User: The target is an acyl-CoA thioester hydrolase from Gammaproteobacteria: MKSFPLKPRFSETDAMGHINNTSIAVWFETARLEFLTDVFIDKGDGQPNWFMASQTIDYLSENLFGIEVRMDLSVIHIGNTSFKVGCKMYQNDKQTVRASAVLVHVDLATKKPTPIHDRMRAILEQELDADWL

The starting binder is an antibody Fv: VH: QVQLVQSGAEVKKPGASVKVSCKASGYTSTGFSIHWVRQAPGQGLEWMGRIIHSGIFIKYAPRLQDRVTMTRDTSTSTVYMELSSLRSEDTAVYYCARFVYINKKSKDYWGQGTTVTVSS VL: DVVMTQSPLSLPVTLGQPASISCKSSQSLSELVLKLFFNWFQQRPGQSPRRLIYEASKRDSGVPDRFSGSGSGTDFTLKISRVEAEDVGVYYCMQDLKSRLTFGQGTRLEIK

Structure prediction before any mutation:
Amino acid sequence: MKSFPLKPRFSETDAMGHINNTSIAVWFETARLEFLTDVFIDKGDGQPNWFMASQTIDYLSENLFGIEVRMDLSVIHIGNTSFKVGCKMYQNDKQTVRASAVLVHVDLATKKPTPIHDRMRAILEQELDADWL
Amino acid sequence: QVQLVQSGAEVKKPGASVKVSCKASGYTSTGFSIHWVRQAPGQGLEWMGRIIHSGIFIKYAPRLQDRVTMTRDTSTSTVYMELSSLRSEDTAVYYCARFVYINKKSKDYWGQGTTVTVSS
Amino acid sequence: DVVMTQSPLSLPVTLGQPASISCKSSQSLSELVLKLFFNWFQQRPGQSPRRLIYEASKRDSGVPDRFSGSGSGTDFTLKISRVEAEDVGVYYCMQDLKSRLTFGQGTRLEIK
Repeated sequence: MKSFPLKPRFSETDAMGHINNTSIAVWFETARLEFLTDVFIDKGDGQPNWFMASQTIDYLSENLFGIEVRMDLSVIHIGNTSFKVGCKMYQNDKQTVRASAVLVHVDLATKKPTPIHDRMRAILEQELDADWL
Repeated sequence: QVQLVQSGAEVKKPGASVKVSCKASGYTSTGFSIHWVRQAPGQGLEWMGRIIHSGIFIKYAPRLQDRVTMTRDTSTSTVYMELSSLRSEDTAVYYCARFVYINKKSKDYWGQGTTVTVSS
Repeated sequence: DVVMTQSPLSLPVTLGQPASISCKSSQSLSELVLKLFFNWFQQRPGQSPRRLIYEASKRDSGVPDRFSGSGSGTDFTLKISRVEAEDVGVYYCMQDLKSRLTFGQGTRLEIK
């Protein structure tokens, strides 16, 4: 598990001071890119090519401007050609968001899904939280 | 050509702080991880933590997390380790290091070490 | 807490004879994961450490072929087929697992 701190920006708020849902999706994208960079830096056969196949975002309560967000990221499932990254977001230790994304390993030459080989699988396994739910 | 060059030796009193620098030269990439490892006289190697030069994730050794801060200056390719509330047990040589596990590029790089002496 | 346990801690050896150093990991991950991020380091007197072996058995660039590494389960071994005078120093095992590095206590190799 890796934690990502973020301060909401005023431009991300609606008129009532709540963070809009589009901004939360951007937060998740930023955090997952940083997570993959951290997981694979100086390891594996270079940076793998990942395409996002799907994501799910559950908005459990409103996020507010002026309060720092903690985003906790983990690997939550590892498949043959894809893995799932999970993110839980908190303000003041209260969970506000539960999100996940399916990332597919892609061979850029063929544009097709390709297996997560043993080395990449071992790297992802170190971040696996099988009890994430 | 890749080198990690550290700041010079320091003498500190108990309760002070020390900030050691590690400058990466000869790199063409801005994305790399730097580990900090210390070695007290006659003792083994102790991992202190890791920072990614171009990333935001930092990992500290649990035993030191209350006293260690790692920062970076991307414009100078330099990382810093700051240890606060120094005690005599913190007398050590402090190394920065990079460990590369990529095929055909697997190699380690170590700074020359920075001696920090904590004495009253 | 991850513990890497080395044996022996002190290893006097006659020049030209073989040497063997053991390291045991307390990690409960699969053998493949344990091997992939297992390393051996050498620290000669007055010098920074240097990696000898990565992935349990692969020699780093410029490391003499008299050094070899192996592993089974959680147990790992560094062997020197014929000890030379330049091999004097302290040897450390290390694992890079779960975003942490853990070193063994070190094995001091000395010439008798």

Where do they meet?

Model: All structures and binding effects here, however plausible, are computed rather than measured. Numbering runs sequentially along each chain, without an antibody scheme.

Heavy-chain CDR-H2 covers the target's N-terminal strand and the helix carrying E34 and D38, while CDR-H3 meets the target loop at D42 and K43. Light-chain CDR-L1 lies along target helical residues from D118 to Q126.

User: Does heavy-chain I52Y give the target a stronger partner?

Model: No, a far weaker one is predicted. The CDR-H2 isoleucine rests against target D38 and I41. The tyrosine candidate cannot be placed reliably, so crowding by the larger ring is only an inference. The starting design remains the parent sequence.

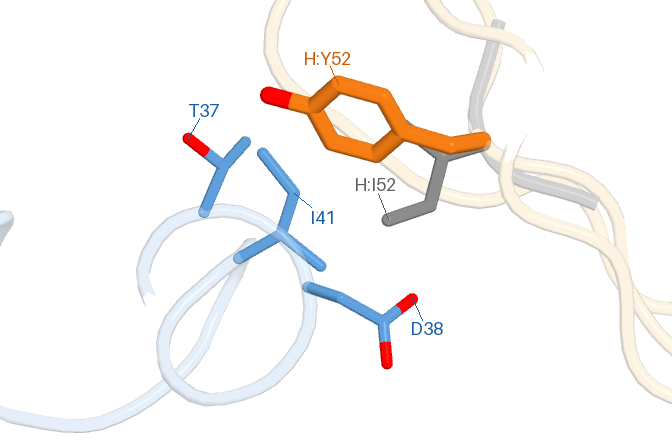
Heavy-chain I52Y overlaid on the earlier pose near target T37, D38 and I41, with the old side chain gray, the new orange and target residues blue. Here and below, any dashes link polar atoms that lie close in one sampled model; the text goes by what most predictions agree on, which may be fewer bonds.

User: With light-chain L29Y, would the complex be more or less stable?

Model: Far more stable, by prediction. The CDR-L1 leucine has no consistent target contact, whereas tyrosine lies against target Q126. Neighboring light-chain S30 also gains a hydrogen bond to target E125. The longer aromatic side chain probably spans a gap to the helix. This candidate becomes the parent sequence.

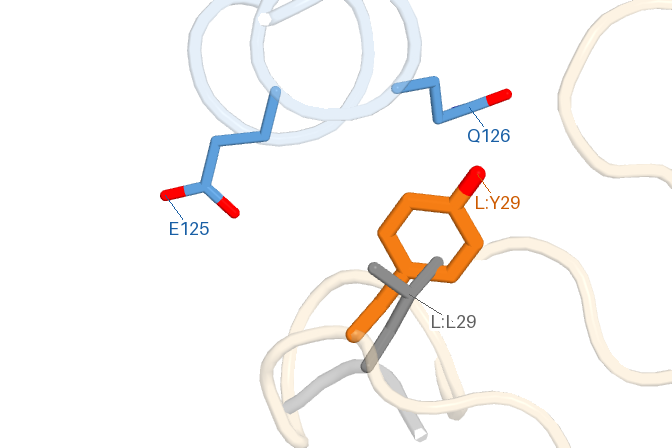
Light-chain L29Y with target E125 and Q126.

User: Should light-chain F37Q bind worse than this parent sequence?

Model: Yes, it is expected to bind worse, and is dropped. The CDR-L1 phenylalanine sits against target K43, I123 and Q126, while glutamine only grazes A122, I123 and Q126. A flexible polar side chain seems a poor substitute for the ring's broad nonpolar face.

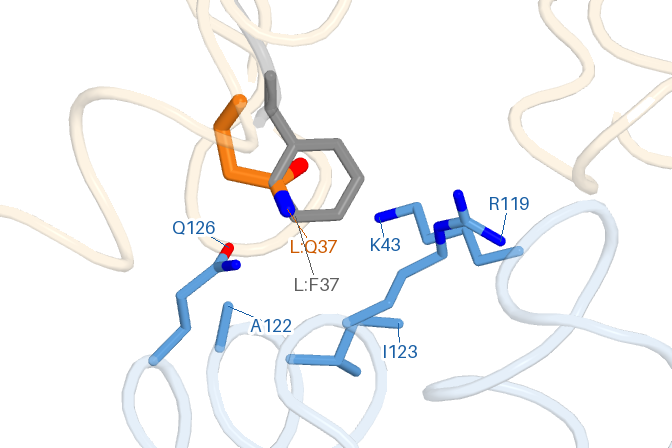
Light-chain F37Q with target K43, R119, A122, I123 and Q126.

User: Does heavy-chain F32H make a stronger partner?

Model: No, a weaker one in the predictions, so phenylalanine stays. Either ring at this CDR-H1 position only skims target I41 and D42. Heavy-chain R50, R98 and N103 each lose a contact, which may reflect shifted loops, but the position's own contacts do not explain the result.

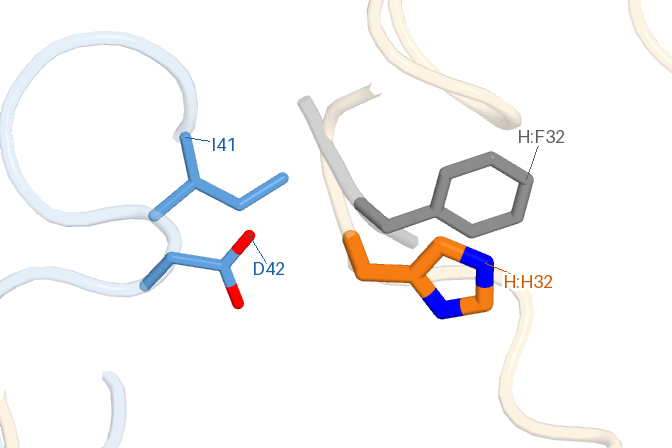
Heavy-chain F32H with target I41 and D42.

User: Would light-chain L36R make the complex more or less stable?

Model: About equally stable, as modelled. The CDR-L1 leucine touches target R119. Arginine keeps that contact, reaches target A122 and forms a salt bridge with D118. Some heavy-chain contacts disappear, perhaps offsetting the gain, and the parent sequence stands.

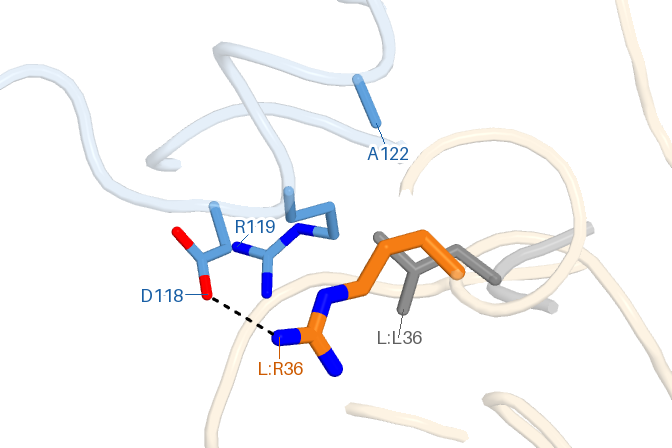
Light-chain L36R with target D118, R119 and A122.

User: Should the heavy-chain I102D candidate bind worse than the parent sequence?

Model: Yes, predicted binding is worse, so it is set aside. The CDR-H3 isoleucine nestles against target D42 and G44. Aspartate gives up that packing and brings a negative charge near target D45, and either change could contribute.

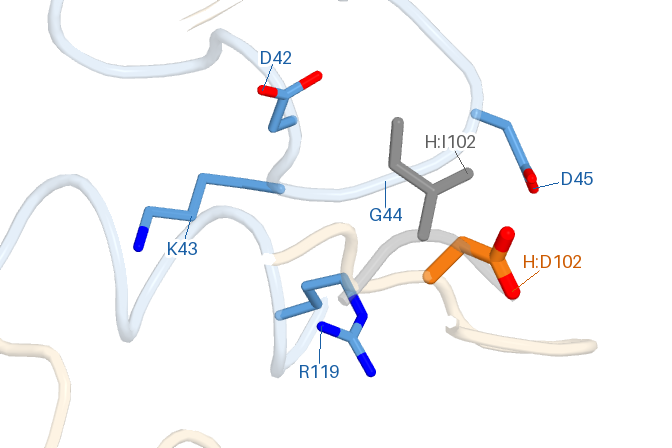
Heavy-chain I102D with target D42, K43, G44, D45 and R119.

User: Does light-chain L36Q give the target a stronger partner?

Model: No, an equivalent one is predicted, and leucine stays. Glutamine extends the contact from target R119 to D118 and A122, while some heavy-chain contacts again drop away. As with arginine, touching more of this helix brings no net benefit.

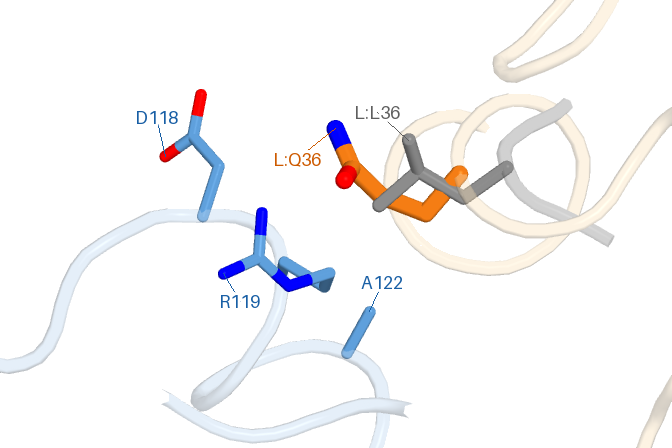
Light-chain L36Q with target D118, R119 and A122.

User: If heavy-chain S33A goes in, is the complex more or less stable?

Model: Its computed stability is about the same. In this parent sequence, the CDR-H1 serine holds target D42 through a backbone hydrogen bond. Alanine preserves it, suggesting that the hydroxyl is dispensable here. The mutation is not carried forward.

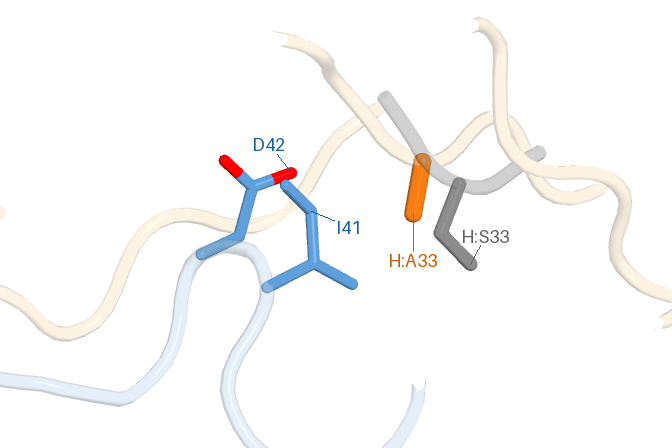
Heavy-chain S33A with target I41 and D42.

User: Is heavy-chain Y101S likely to bind worse?

Model: Yes, worse than the parent sequence, by prediction. The CDR-H3 tyrosine pairs backbone to backbone with target D42, leans on K43 and has a backbone hydrogen bond with R119. Serine keeps only the D42 bond and is probably too small to replace the ring. Tyrosine stays.

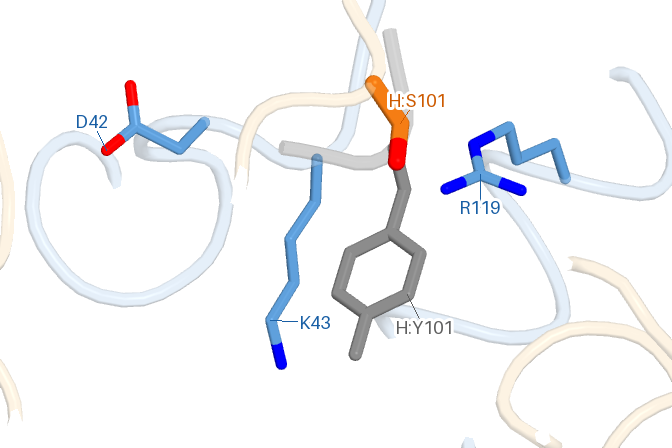
Heavy-chain Y101S with target D42, K43 and R119.

User: Does heavy-chain Y101L make a stronger partner than the parent sequence?

Model: No, the modelled partner is weaker and is not kept. Leucine contacts target K43, G44 and R119 but lacks the hydrogen bonds to D42 and R119. Taken with serine, this suggests that the position needs both packing and backbone pairing, which tyrosine supplies together.

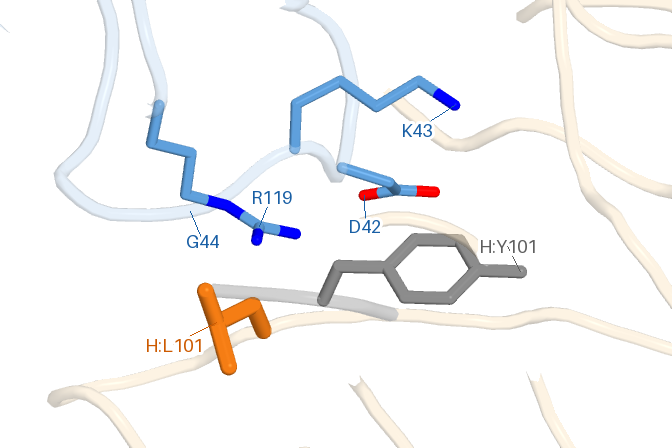
Heavy-chain Y101L with target D42, K43, G44 and R119.

User: Would heavy-chain K104G leave the complex more or less stable?

Model: More stable, according to the predictions. The CDR-H3 lysine makes no lasting target contact, while glycine forms a backbone hydrogen bond with target D45. Heavy-chain Y101 now settles against target D45 and R119, though it loses its hydrogen bond to the latter. Glycine's backbone freedom may let the loop fit more closely. This candidate is the new parent sequence.

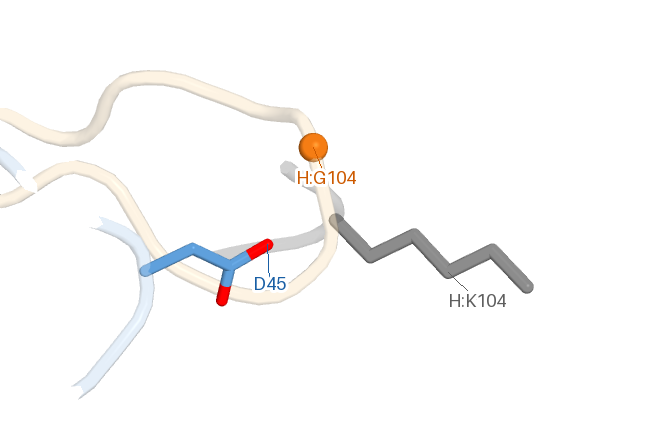
Heavy-chain K104G near target D45, with the old binder overlaid on the new pose.

User: Should light-chain L97I bind worse than that?

Model: No, it is expected to bind about the same, so leucine is retained. Both isomers at this CDR-L3 position rest on target Q126, and their similar size and hydrophobicity probably make them interchangeable.

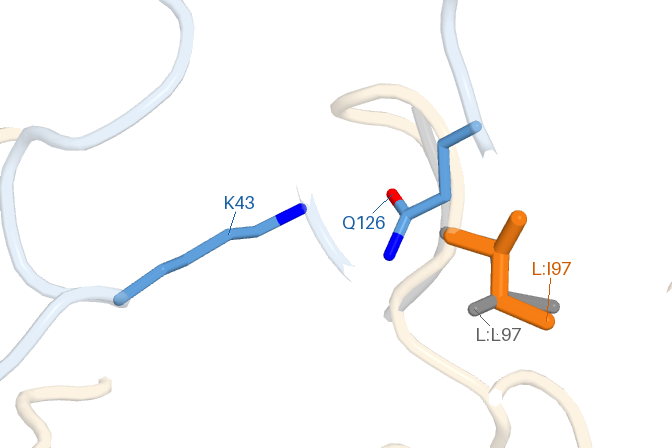
Light-chain L97I with target K43 and Q126.

User: Does heavy-chain I102E give the target a stronger partner?

Model: No, a comparable one is predicted, and the parent sequence is unchanged. The isoleucine now only brushes target D45, as does glutamate. With its earlier packing already gone, the position apparently has little to lose.

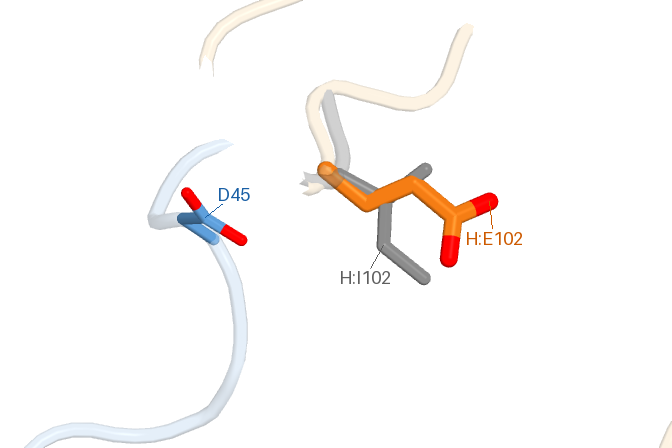
Heavy-chain I102E with target D45.

User: With heavy-chain I52S, is the complex more or less stable?

Model: More stable, as computed, and it becomes the parent sequence. Isoleucine presses on target D38 and I41, whereas serine hardly reaches D38. The gains lie nearby: heavy-chain H53 meets target T37, and heavy-chain R50 forms a salt bridge with target D42 as heavy-chain R98 loses its own. A small residue may give its neighbors room to rearrange, which also fits tyrosine's poor showing here.

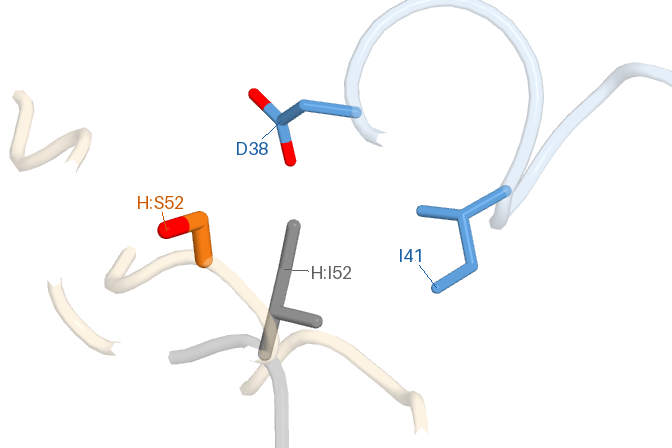
Heavy-chain I52S with target D38 and I41.

User: On this parent sequence, should heavy-chain I102D bind worse?

Model: No, predicted binding is about the same, and isoleucine stays. Aspartate again sits near the like charge of target D45, but this time it replaces a residue with only a glancing D45 contact. Its earlier cost therefore seems to owe more to lost packing than to repulsion.

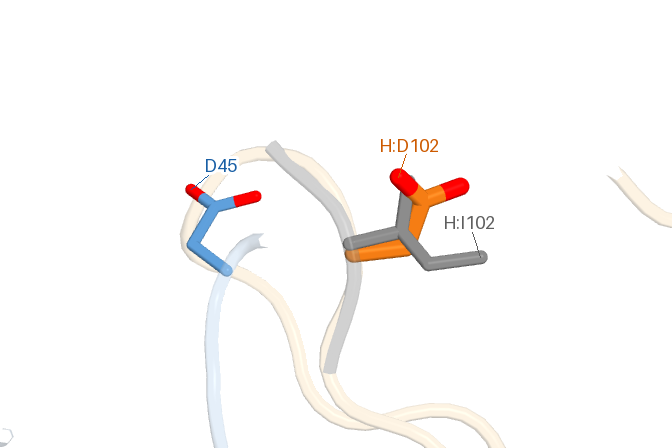
Heavy-chain I102D with target D45.

User: Which candidate is best overall?

Model: Light-chain L29Y + heavy-chain K104G + heavy-chain I52S, which has a confidently modelled interface and is predicted to bind far better than the start.

Its sequence is: VH: QVQLVQSGAEVKKPGASVKVSCKASGYTSTGFSIHWVRQAPGQGLEWMGRISHSGIFIKYAPRLQDRVTMTRDTSTSTVYMELSSLRSEDTAVYYCARFVYINGKSKDYWGQGTTVTVSS VL: DVVMTQSPLSLPVTLGQPASISCKSSQSYSELVLKLFFNWFQQRPGQSPRRLIYEASKRDSGVPDRFSGSGSGTDFTLKISRVEAEDVGVYYCMQDLKSRLTFGQGTRLEIK

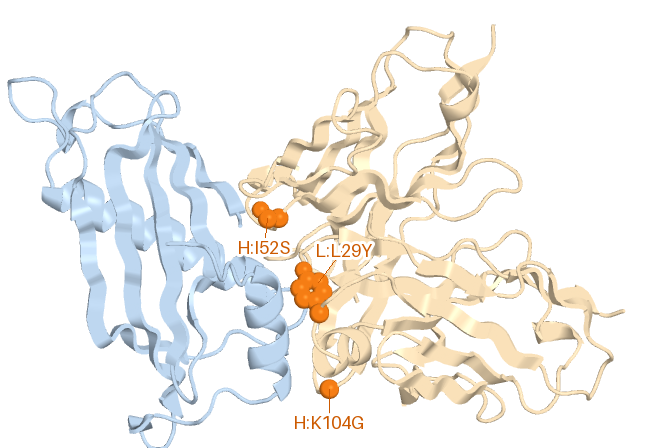
The whole final complex, with the target pale blue, the binder pale orange and side chains that differ from the start as orange spheres.

User: What does this target want from a binder?

Model: The predictions favor aromatic rings at light-chain Y29 and F37, against the target helix around Q126, and at heavy-chain Y101, which combines backbone pairing to target D42 with packing on K43, D45 and R119. They also favor small residues at heavy-chain 52 and 104, probably so that the loops can settle against the target near D38 and D45.

Other modelled contacts carry the interface but are untested by mutation. Heavy-chain I56 and F57 cover target F4 and E34. Salt bridges join heavy-chain R50 to target D38 and D42, light-chain E55 to target R119, and light-chain D96 to target K43.

Light-chain 36 and 97 and heavy-chain 33 tolerate the substitutions tried, without benefit, while heavy-chain 102 accepts an acid when it has little packing to lose. The predictions argue against a bulky ring at heavy-chain 52, histidine at heavy-chain 32, and giving up the ring of light-chain F37 or heavy-chain Y101.